Designing a minibinder against a DUF5348 domain

The target is a DUF5348 domain-containing protein from Ktedonobacteraceae.

Target sequence, possibly a single domain of the protein: MINQHEGGLSPGVLRYNTHHHKLQLNGQLLTPEVWIEICVFHRWIPGQVQSDAAGWYLQTRNHIGIRLRAGLTARVYVAQSPSCQETPLP

Starting binder sequence: SKLVRKIKRLIKRLKKLYKEVKEGKRESVPEEVMEELFENMLKLKSYKDKMEVLDEVYEVLEDYKKYFVKKGNVKIARGLSFILSVIPIPPPSQ

The two are predicted to dock like this:
């Protein structure tokens, strides 16, 4: 059904591209308003990449920001899974 | 609010736990306490509530980070640095 460029990329680690002054993920530069998820305490936190005078941040739900930096585990758009917790298993 | 009160209780619990580590009575703070703090901070909706707890969270964690950096406890200091780097903040007004 949806087998196009909607995302579903494997998790990667954010890197800072000094040439473009942007973060990159799996070789792809992240620009403002791109949707990604970062993994914090085993949870995928969805949000949009944004920037301000202090650098890059993730704008999450409830108008909350989380600073983005190299070294964070992230993925570029994945199906709306509410958590890193998968299907229940016996 | 109920959520603010829960976060403040978690901050008090963190203070006690880090004091115990400082005194050698405990090796480290359980990760789940910090995880619970982070999750509850993500749920705050009120700007006033966010700013109220944000100051206290930063103050507590920065003080203990400074202490453990000075003592050379790299593992605890690194964990505190990570949490400080991902603490939810109000977005810039833009």
């Amino acid at each position: 059904m949806i087998n196009q460029h909607e995302g579903g990329l494997s998790p990667g680690v954010l890197r800072y591209n000094t040439h473009h002054h942007k973060l990159q993920l799996n070789g792809q530069l992240l620009t403002p308003e791109v949707w990604i998820e970062i993994c914090v305490f085993h949870r995928w936190i969805p949000g949009q990449v944004q920037s301000d005078a202090a650098g890059w941040y993730l704008q999450t739900r409830n108008h909350i920001g989380i600073r983005l930096r190299a070294g964070l585990t992230a993925r570029v758009y994945v199906a709306q899974s509410p958590s890193c917790q998968e299907t229940p298993l016996p | 609010s109920k959520l603010v009160r829960k976060i403040k209780r978690l901050i008090k619990r963190l203070k006690k736990l880090y004091k115990e580590v400082k005194e050698g009575k405990r090796e480290s703070v359980p990760e789940e306490v910090m995880e619970e703090l982070f999750e509850n901070m993500l749920k705050l909706k009120s700007y006033k509530d966010k700013m109220e707890v944000l100051d206290e969270v930063y103050e507590v964690l920065e003080d203990y980070k400074k202490y453990f950096v000075k003592k050379g406890n790299v593992k605890i200091a690194r964990g505190l640095s990570f949490i400080l780097s991902v603490i939810p903040i109000p977005p810039p007004s833009q």

All structures and outcomes here are computed, so statements about binding describe the predicted quality of an interface and rest on no experiment.

1. What does E35Y, in helix 2 of the starting binder, do to predicted binding? Result: It is essentially unchanged. The glutamate rests against target F41. The tyrosine keeps that contact, reaches target V40 and R43, and hydrogen bonds to their backbone. The binder shifts, however, and while its E31 gains a hydrogen bond to target H42, its F38 lets go of target F41. Gains and losses appear to cancel. The starting design remains the parent, the best so far and the basis for the next comparison.

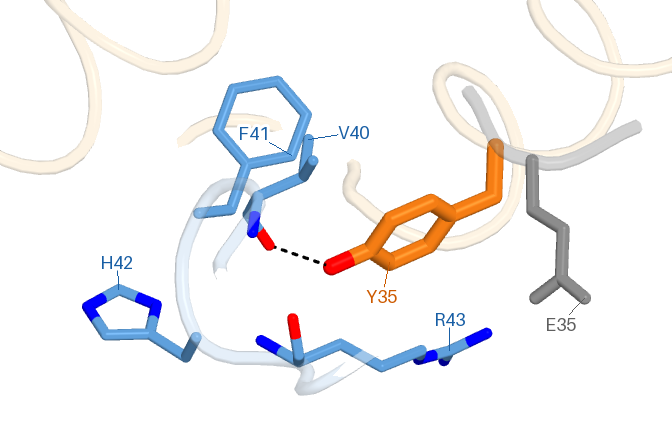
E35Y near target V40, F41, H42 and R43, with the old binder laid onto the new pose; the old side chain is gray, the new one orange and the target residues blue. These views use one predicted model apiece and draw its polar contacts as dashes; only those that persist from model to model count as bonds in the text.

2. How does F38I fare, exchanging a ring for a branched side chain in helix 2? Result: Computed binding goes down. In the parent, F38 lies against a hydrophobic patch made of target V40, F41, I45 and I66. With isoleucine, the binder cannot be placed reliably. Both residues are nonpolar, so the patch probably needs the reach and flat face of the ring. F38 stays.

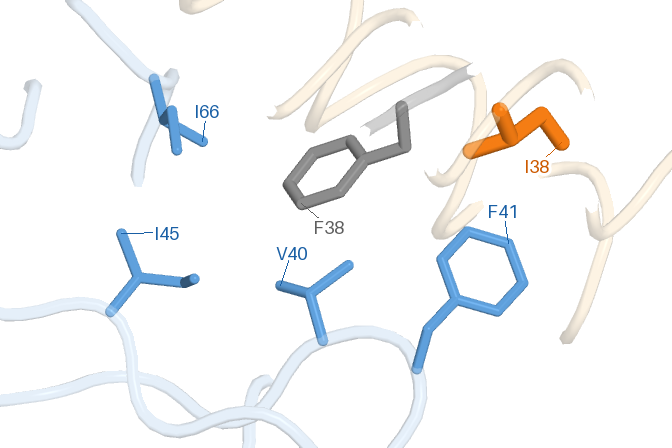
F38I, laid onto the parent's pose, with target V40, F41, I45 and I66.

3. What happens when I83T puts a smaller, more polar residue in helix 4? Result: The predicted effect is neutral. Threonine touches target F41 as isoleucine does, and binder P91 picks up a contact with target Y57. Both side chains branch at the beta carbon, which may be enough to preserve the fit. The replacement is not carried forward.

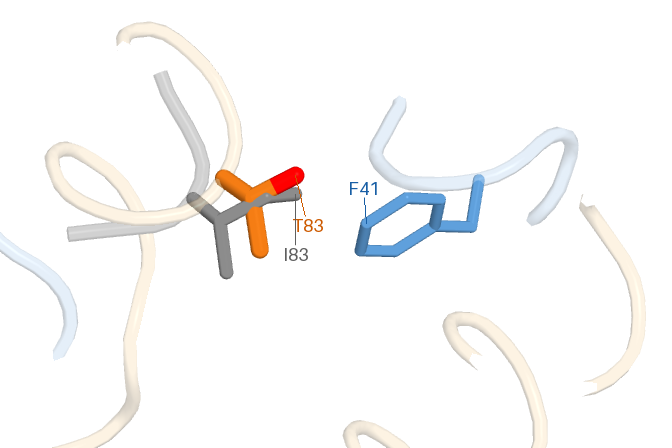
I83T beside target F41.

4. Where does L42H/V86F, spanning helix 2 and the binder's strand, leave the design? Result: It comes out behind in the prediction. The parent's L42 makes a backbone hydrogen bond to target N62, and its V86 nestles against target V40 and I66. The new design has no dependable docking arrangement. A more polar residue at 42 or crowding at 86 could be responsible, but the pair does not separate them. Both are dropped.

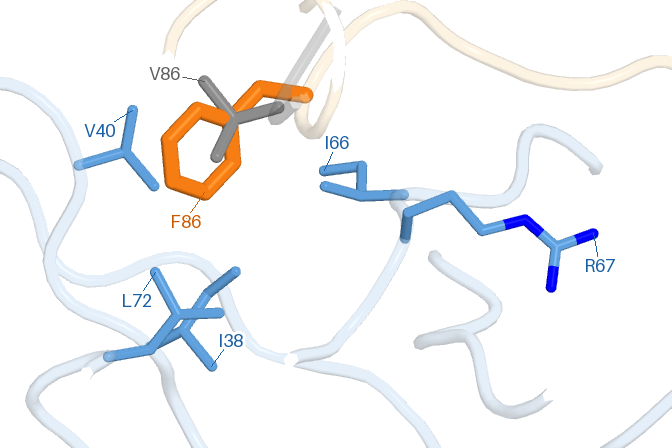
V86F among target I38, V40, I66, R67 and L72.

5. What should we expect from L44I/P88T, one replacement in a loop and one in the strand? Result: The pair is computed to be unfavorable. Binder L44 only grazes target N62 and I64, while binder P88 sits against target I64. After the replacements, the binder's position is uncertain. Proline restricts the backbone, so removing it may loosen the strand, though L44I could also contribute. The parent stands.

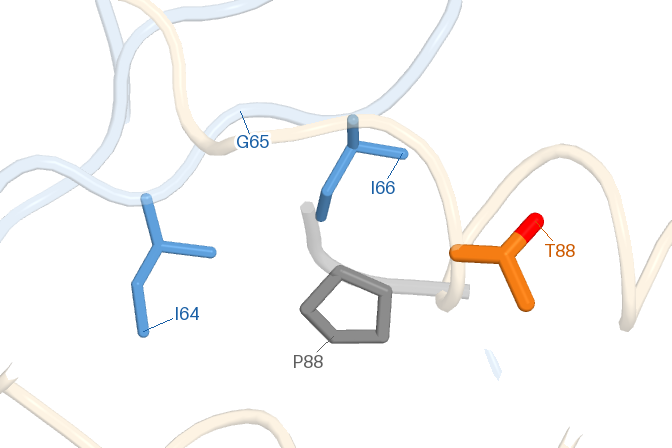
P88T, overlaid on the parent's pose, with target I64, G65 and I66.

6. How does the prediction respond to E39L/L44F, in helix 2 and the loop after it? Result: Predicted binding is improved. E39 forms a salt bridge with target R43. Leucine gives that up but still lies against the arginine, and binder E35 takes over the salt bridge. F44, like the leucine before it, hardly meets target N62 and I64, and binder K50 loses its hydrogen bonds to the target backbone. R43 may benefit from having both a nonpolar neighbor and a charged partner, although neither replacement is tested alone. This design becomes the parent.

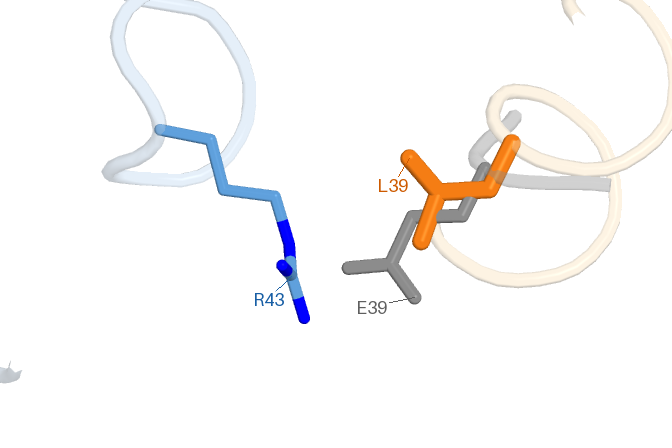
E39L next to target R43.

7. What follows when I87K places a positive charge on the binder's strand? Result: Computed binding goes up by a large margin. Isoleucine merely brushes target G65. Lysine forms a salt bridge with target D52, lies along target Y57, G65 and R67, and pairs its backbone with that of G65. The pose shifts, and binder S85 trades its contacts with target R69 for a backbone hydrogen bond with target R67. Lysine probably suits this spot because its long hydrocarbon stem can pack while its tip reaches the acid, apparently outweighing the nearby positive charge of R67. This is the new parent.

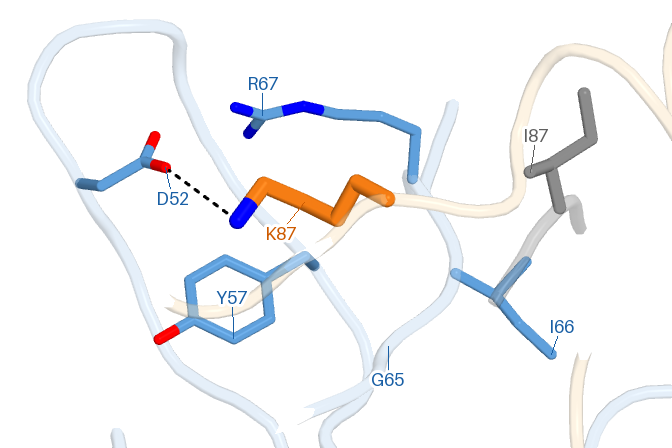
I87K with target D52, Y57, G65, I66 and R67, the old binder superposed on the new pose.

8. What if M34F/F38M swaps a methionine and a phenylalanine within helix 2? Result: The predicted effect is strongly negative. F34 still meets target F41, while M38 touches target V40, F41, R43 and I45 but lacks the old ring's contact with target I66. The binder moves, breaking the salt bridge from K87 to target D52 and the backbone bond from S85 to target R67. Together with F38I, this suggests that the ring belongs at 38, though M34F may share the blame. The swap is discarded.

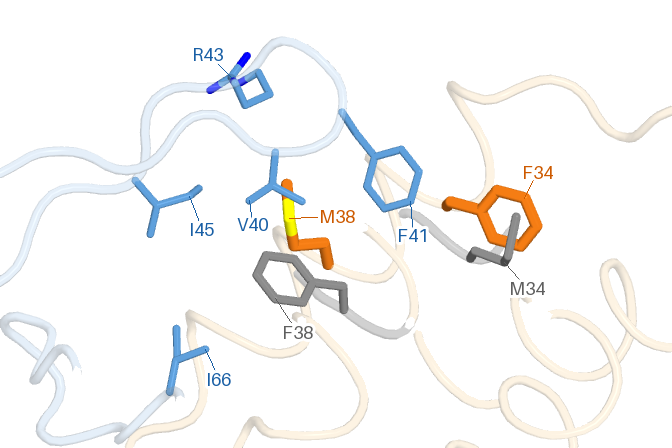
M34F/F38M with target V40, F41, R43, I45 and I66.

9. How does L42F/S85E, adding bulk in helix 2 and charge in helix 4, compare with the parent? Result: It comes out far behind in the prediction. In the parent, L42 leans on target I66 and S85 pairs its backbone with target R67. No trustworthy pose emerges for the new design. A glutamate near an arginine looks attractive, but either larger side chain might prevent the close approach that backbone pairing requires. Neither is kept.

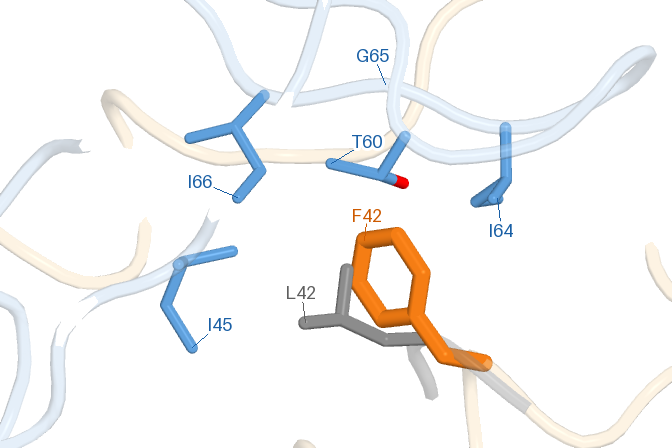
L42F, placed on the parent's pose, with target I45, T60, I64, G65 and I66.

10. What comes of M41H/L42E, which makes neighboring positions in helix 2 polar? Result: Predicted binding is greatly reduced. Binder M41 has only a glancing contact with target I64, whereas L42 rests on target I66, and with both replaced the complex cannot be modelled with confidence. A charge against that hydrophobic surface would plausibly be costly, but the histidine may matter too. The parent is retained.

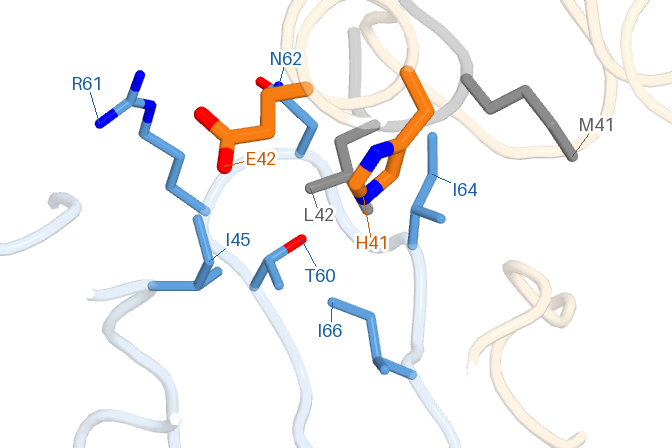
M41H/L42E with target I45, T60, R61, N62, I64 and I66.

11. Which way does the design move with E31N/K87Y, in helix 2 and the strand? Result: Computed binding goes down sharply. Tyrosine preserves the lysine's packing and its backbone bond to target G65, and even replaces the like-charge encounter with target R67 by a hydrogen bond. It cannot form the salt bridge to target D52, however. Meanwhile the shorter N31 almost loses touch with target F41, and binder F82 leaves that ring too. Either the lost charge pair or the thinner cover on F41 could explain the drop. E31 and K87 stay.

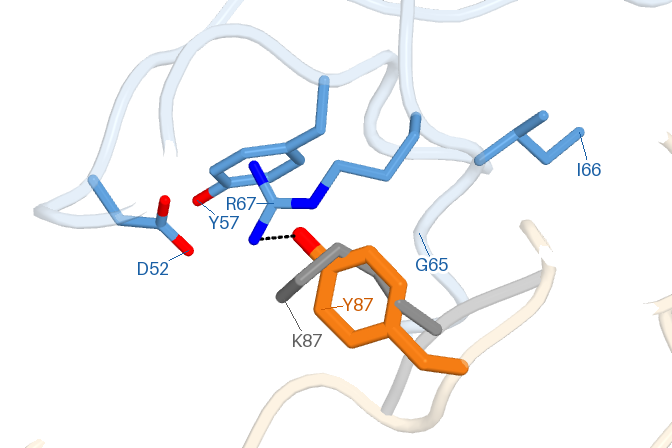
K87Y with target D52, Y57, G65, I66 and R67.

12. What is the effect of L39F, a larger hydrophobic residue in helix 2? Result: The design is about level with the parent in the prediction. Leucine contacts target R43, and phenylalanine extends that to target F41 and I45. Binder K50 also regains a hydrogen bond to the backbone of target N62. The added contacts bring no clear advantage, so leucine seems to supply what this position needs, and it remains.

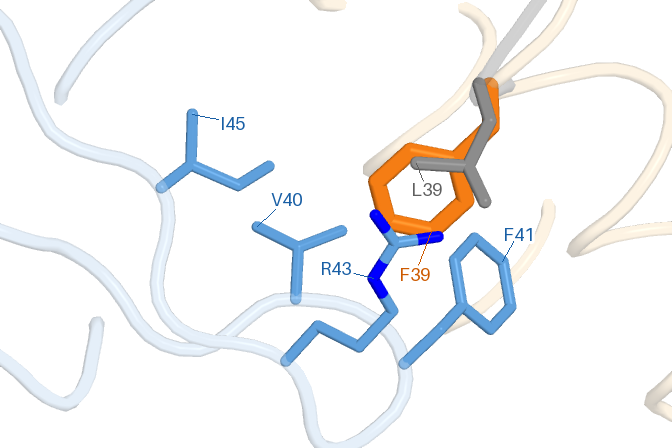
L39F near target V40, F41, R43 and I45.

13. How do the tyrosines of F82Y/V86Y, in helix 4 and the strand, affect the design? Result: They are computed to be favorable. Y82 holds the phenylalanine's contacts with target V40 and F41 and adds target L72, while Y86 lies against target I64 as valine does. Hydrogen bonds appear elsewhere, from binder L42 and K50 to target N62 and from binder S81 to target R69. The larger side chains may seat the binder more snugly on the hydrophobic surface, but neither can be credited alone. Both pass into the new parent.

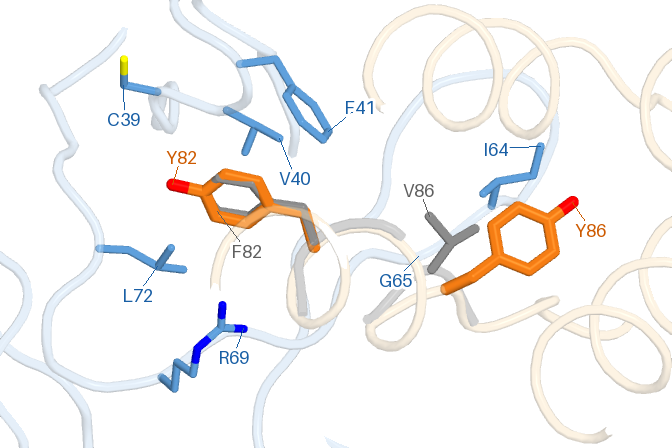
F82Y/V86Y with target C39, V40, F41, I64, G65, R69 and L72.

14. What about M41L, one nonpolar residue for another in helix 2? Result: The predicted effect is negative. Methionine and leucine each scarcely reach target I64, so the contacts do not explain the result. The unbranched methionine might fit better within the binder itself, but that is conjecture. The parent keeps M41.

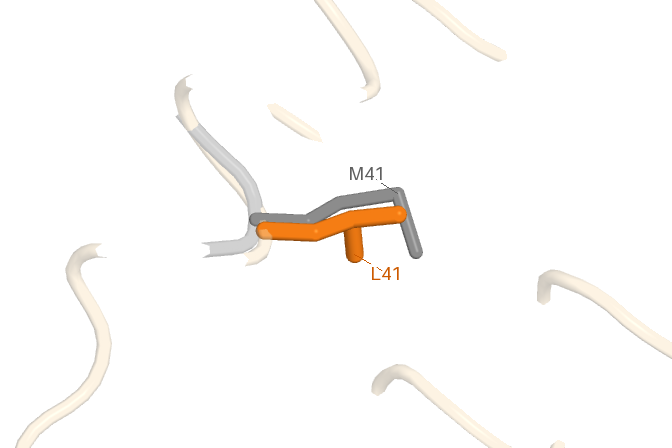
M41L, with no target residue near enough to be drawn.

15. What does P88D do, putting an acid in place of the strand's proline? Result: Predicted binding is much reduced. Either residue only skims target H63, yet binder S81 loses its hydrogen bond to target R69, and binder K87 no longer lies against target R67. The effect therefore looks indirect. Proline may hold the strand in a useful shape, a reading that also fits the design containing P88T. P88 is retained.

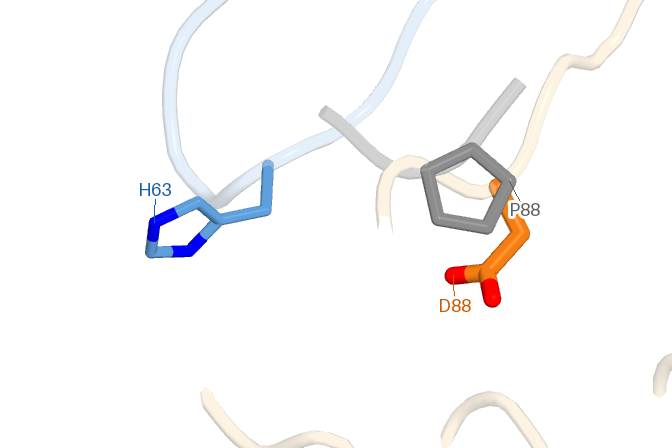
P88D beside target H63.

16. How does E31N/M41Q turn out, with two amide side chains in helix 2? Result: It is computed to be highly unfavorable. In this parent, E31 rests on target F41 and hydrogen bonds to target H42, whereas asparagine keeps just a faint touch on F41. Q41, like methionine, is at the margin of target I64. Binder S81 loses its bond to target R69, and binder K87 its packing against target R67. E31N is a suspect, as in design 11, but M41L shows that position 41 is sensitive by itself. Neither replacement is adopted.

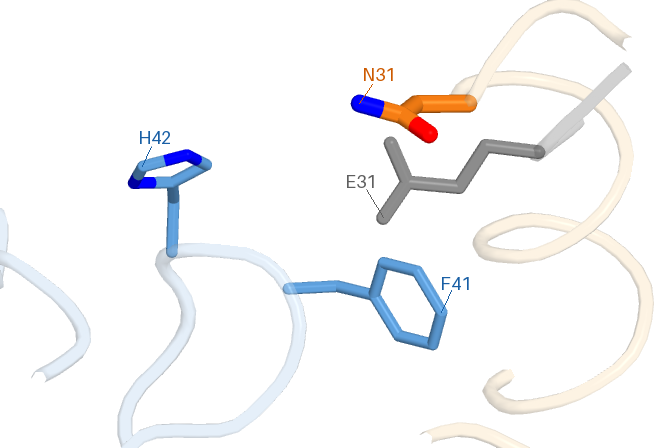
E31N with target F41 and H42.

17. What happens when I89V shortens a side chain in the loop after the strand? Result: Predicted binding is about unchanged. Isoleucine touches target Y57, Q59, H63, I64 and G65. Valine retains only Y57 and H63, including the backbone hydrogen bond with H63, which suggests that these are the contacts that matter here. The parent stays as it is.

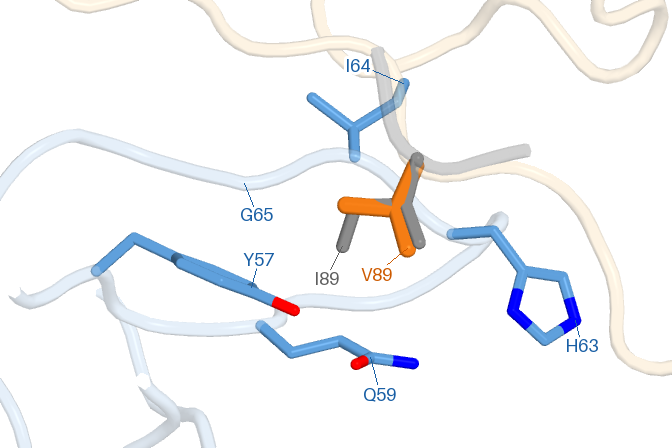
I89V with target Y57, Q59, H63, I64 and G65.

The best design overall is design 13. It carries E39L/L44F/F82Y/V86Y/I87K, has a confidently modelled interface, and comes out far ahead of the start in the prediction.

Final binder sequence: SKLVRKIKRLIKRLKKLYKEVKEGKRESVPEEVMEELFLNMLKFKSYKDKMEVLDEVYEVLEDYKKYFVKKGNVKIARGLSYILSYKPIPPPSQ

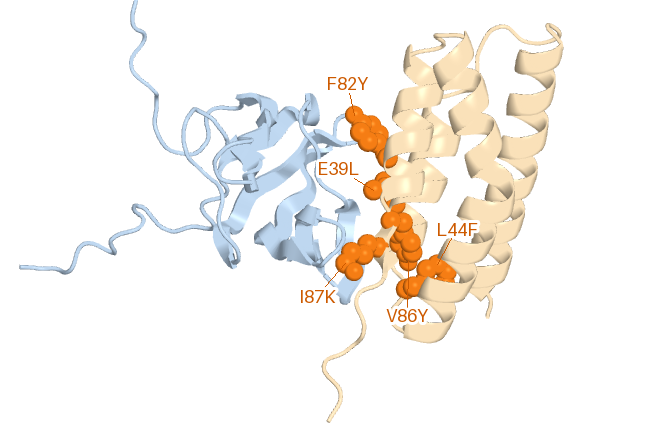
The whole final complex, with the target pale blue, the binder pale orange and the side chains that differ from the start as orange spheres.

What does this target want from a binder? The predictions favor nonpolar cover for target V40, F41 and I66, with an aromatic ring at binder position 38, supported by M34, L42 and Y82. At the edge of that patch, binder E31 meets target H42, while binder E35 and a leucine or phenylalanine at 39 attend to target R43.

They also favor backbone pairing from binder positions 85, 87 and 89 to target R67, G65 and H63, with binder Y86 resting on target I64. The clearest single gain is a lysine at 87, which can lie along target Y57 and reach target D52. Threonine is tolerated at binder position 83, and valine at 89.

On the binder, the predictions argue against giving up F38, M41 or P88, even though the latter two hardly touch the target, and against losing the charge at 87. Changes to E31, L42 and S85 also call for caution, although that evidence comes only from paired replacements. Adding an aromatic ring at 35 or 39 makes new contacts but brings no predicted gain.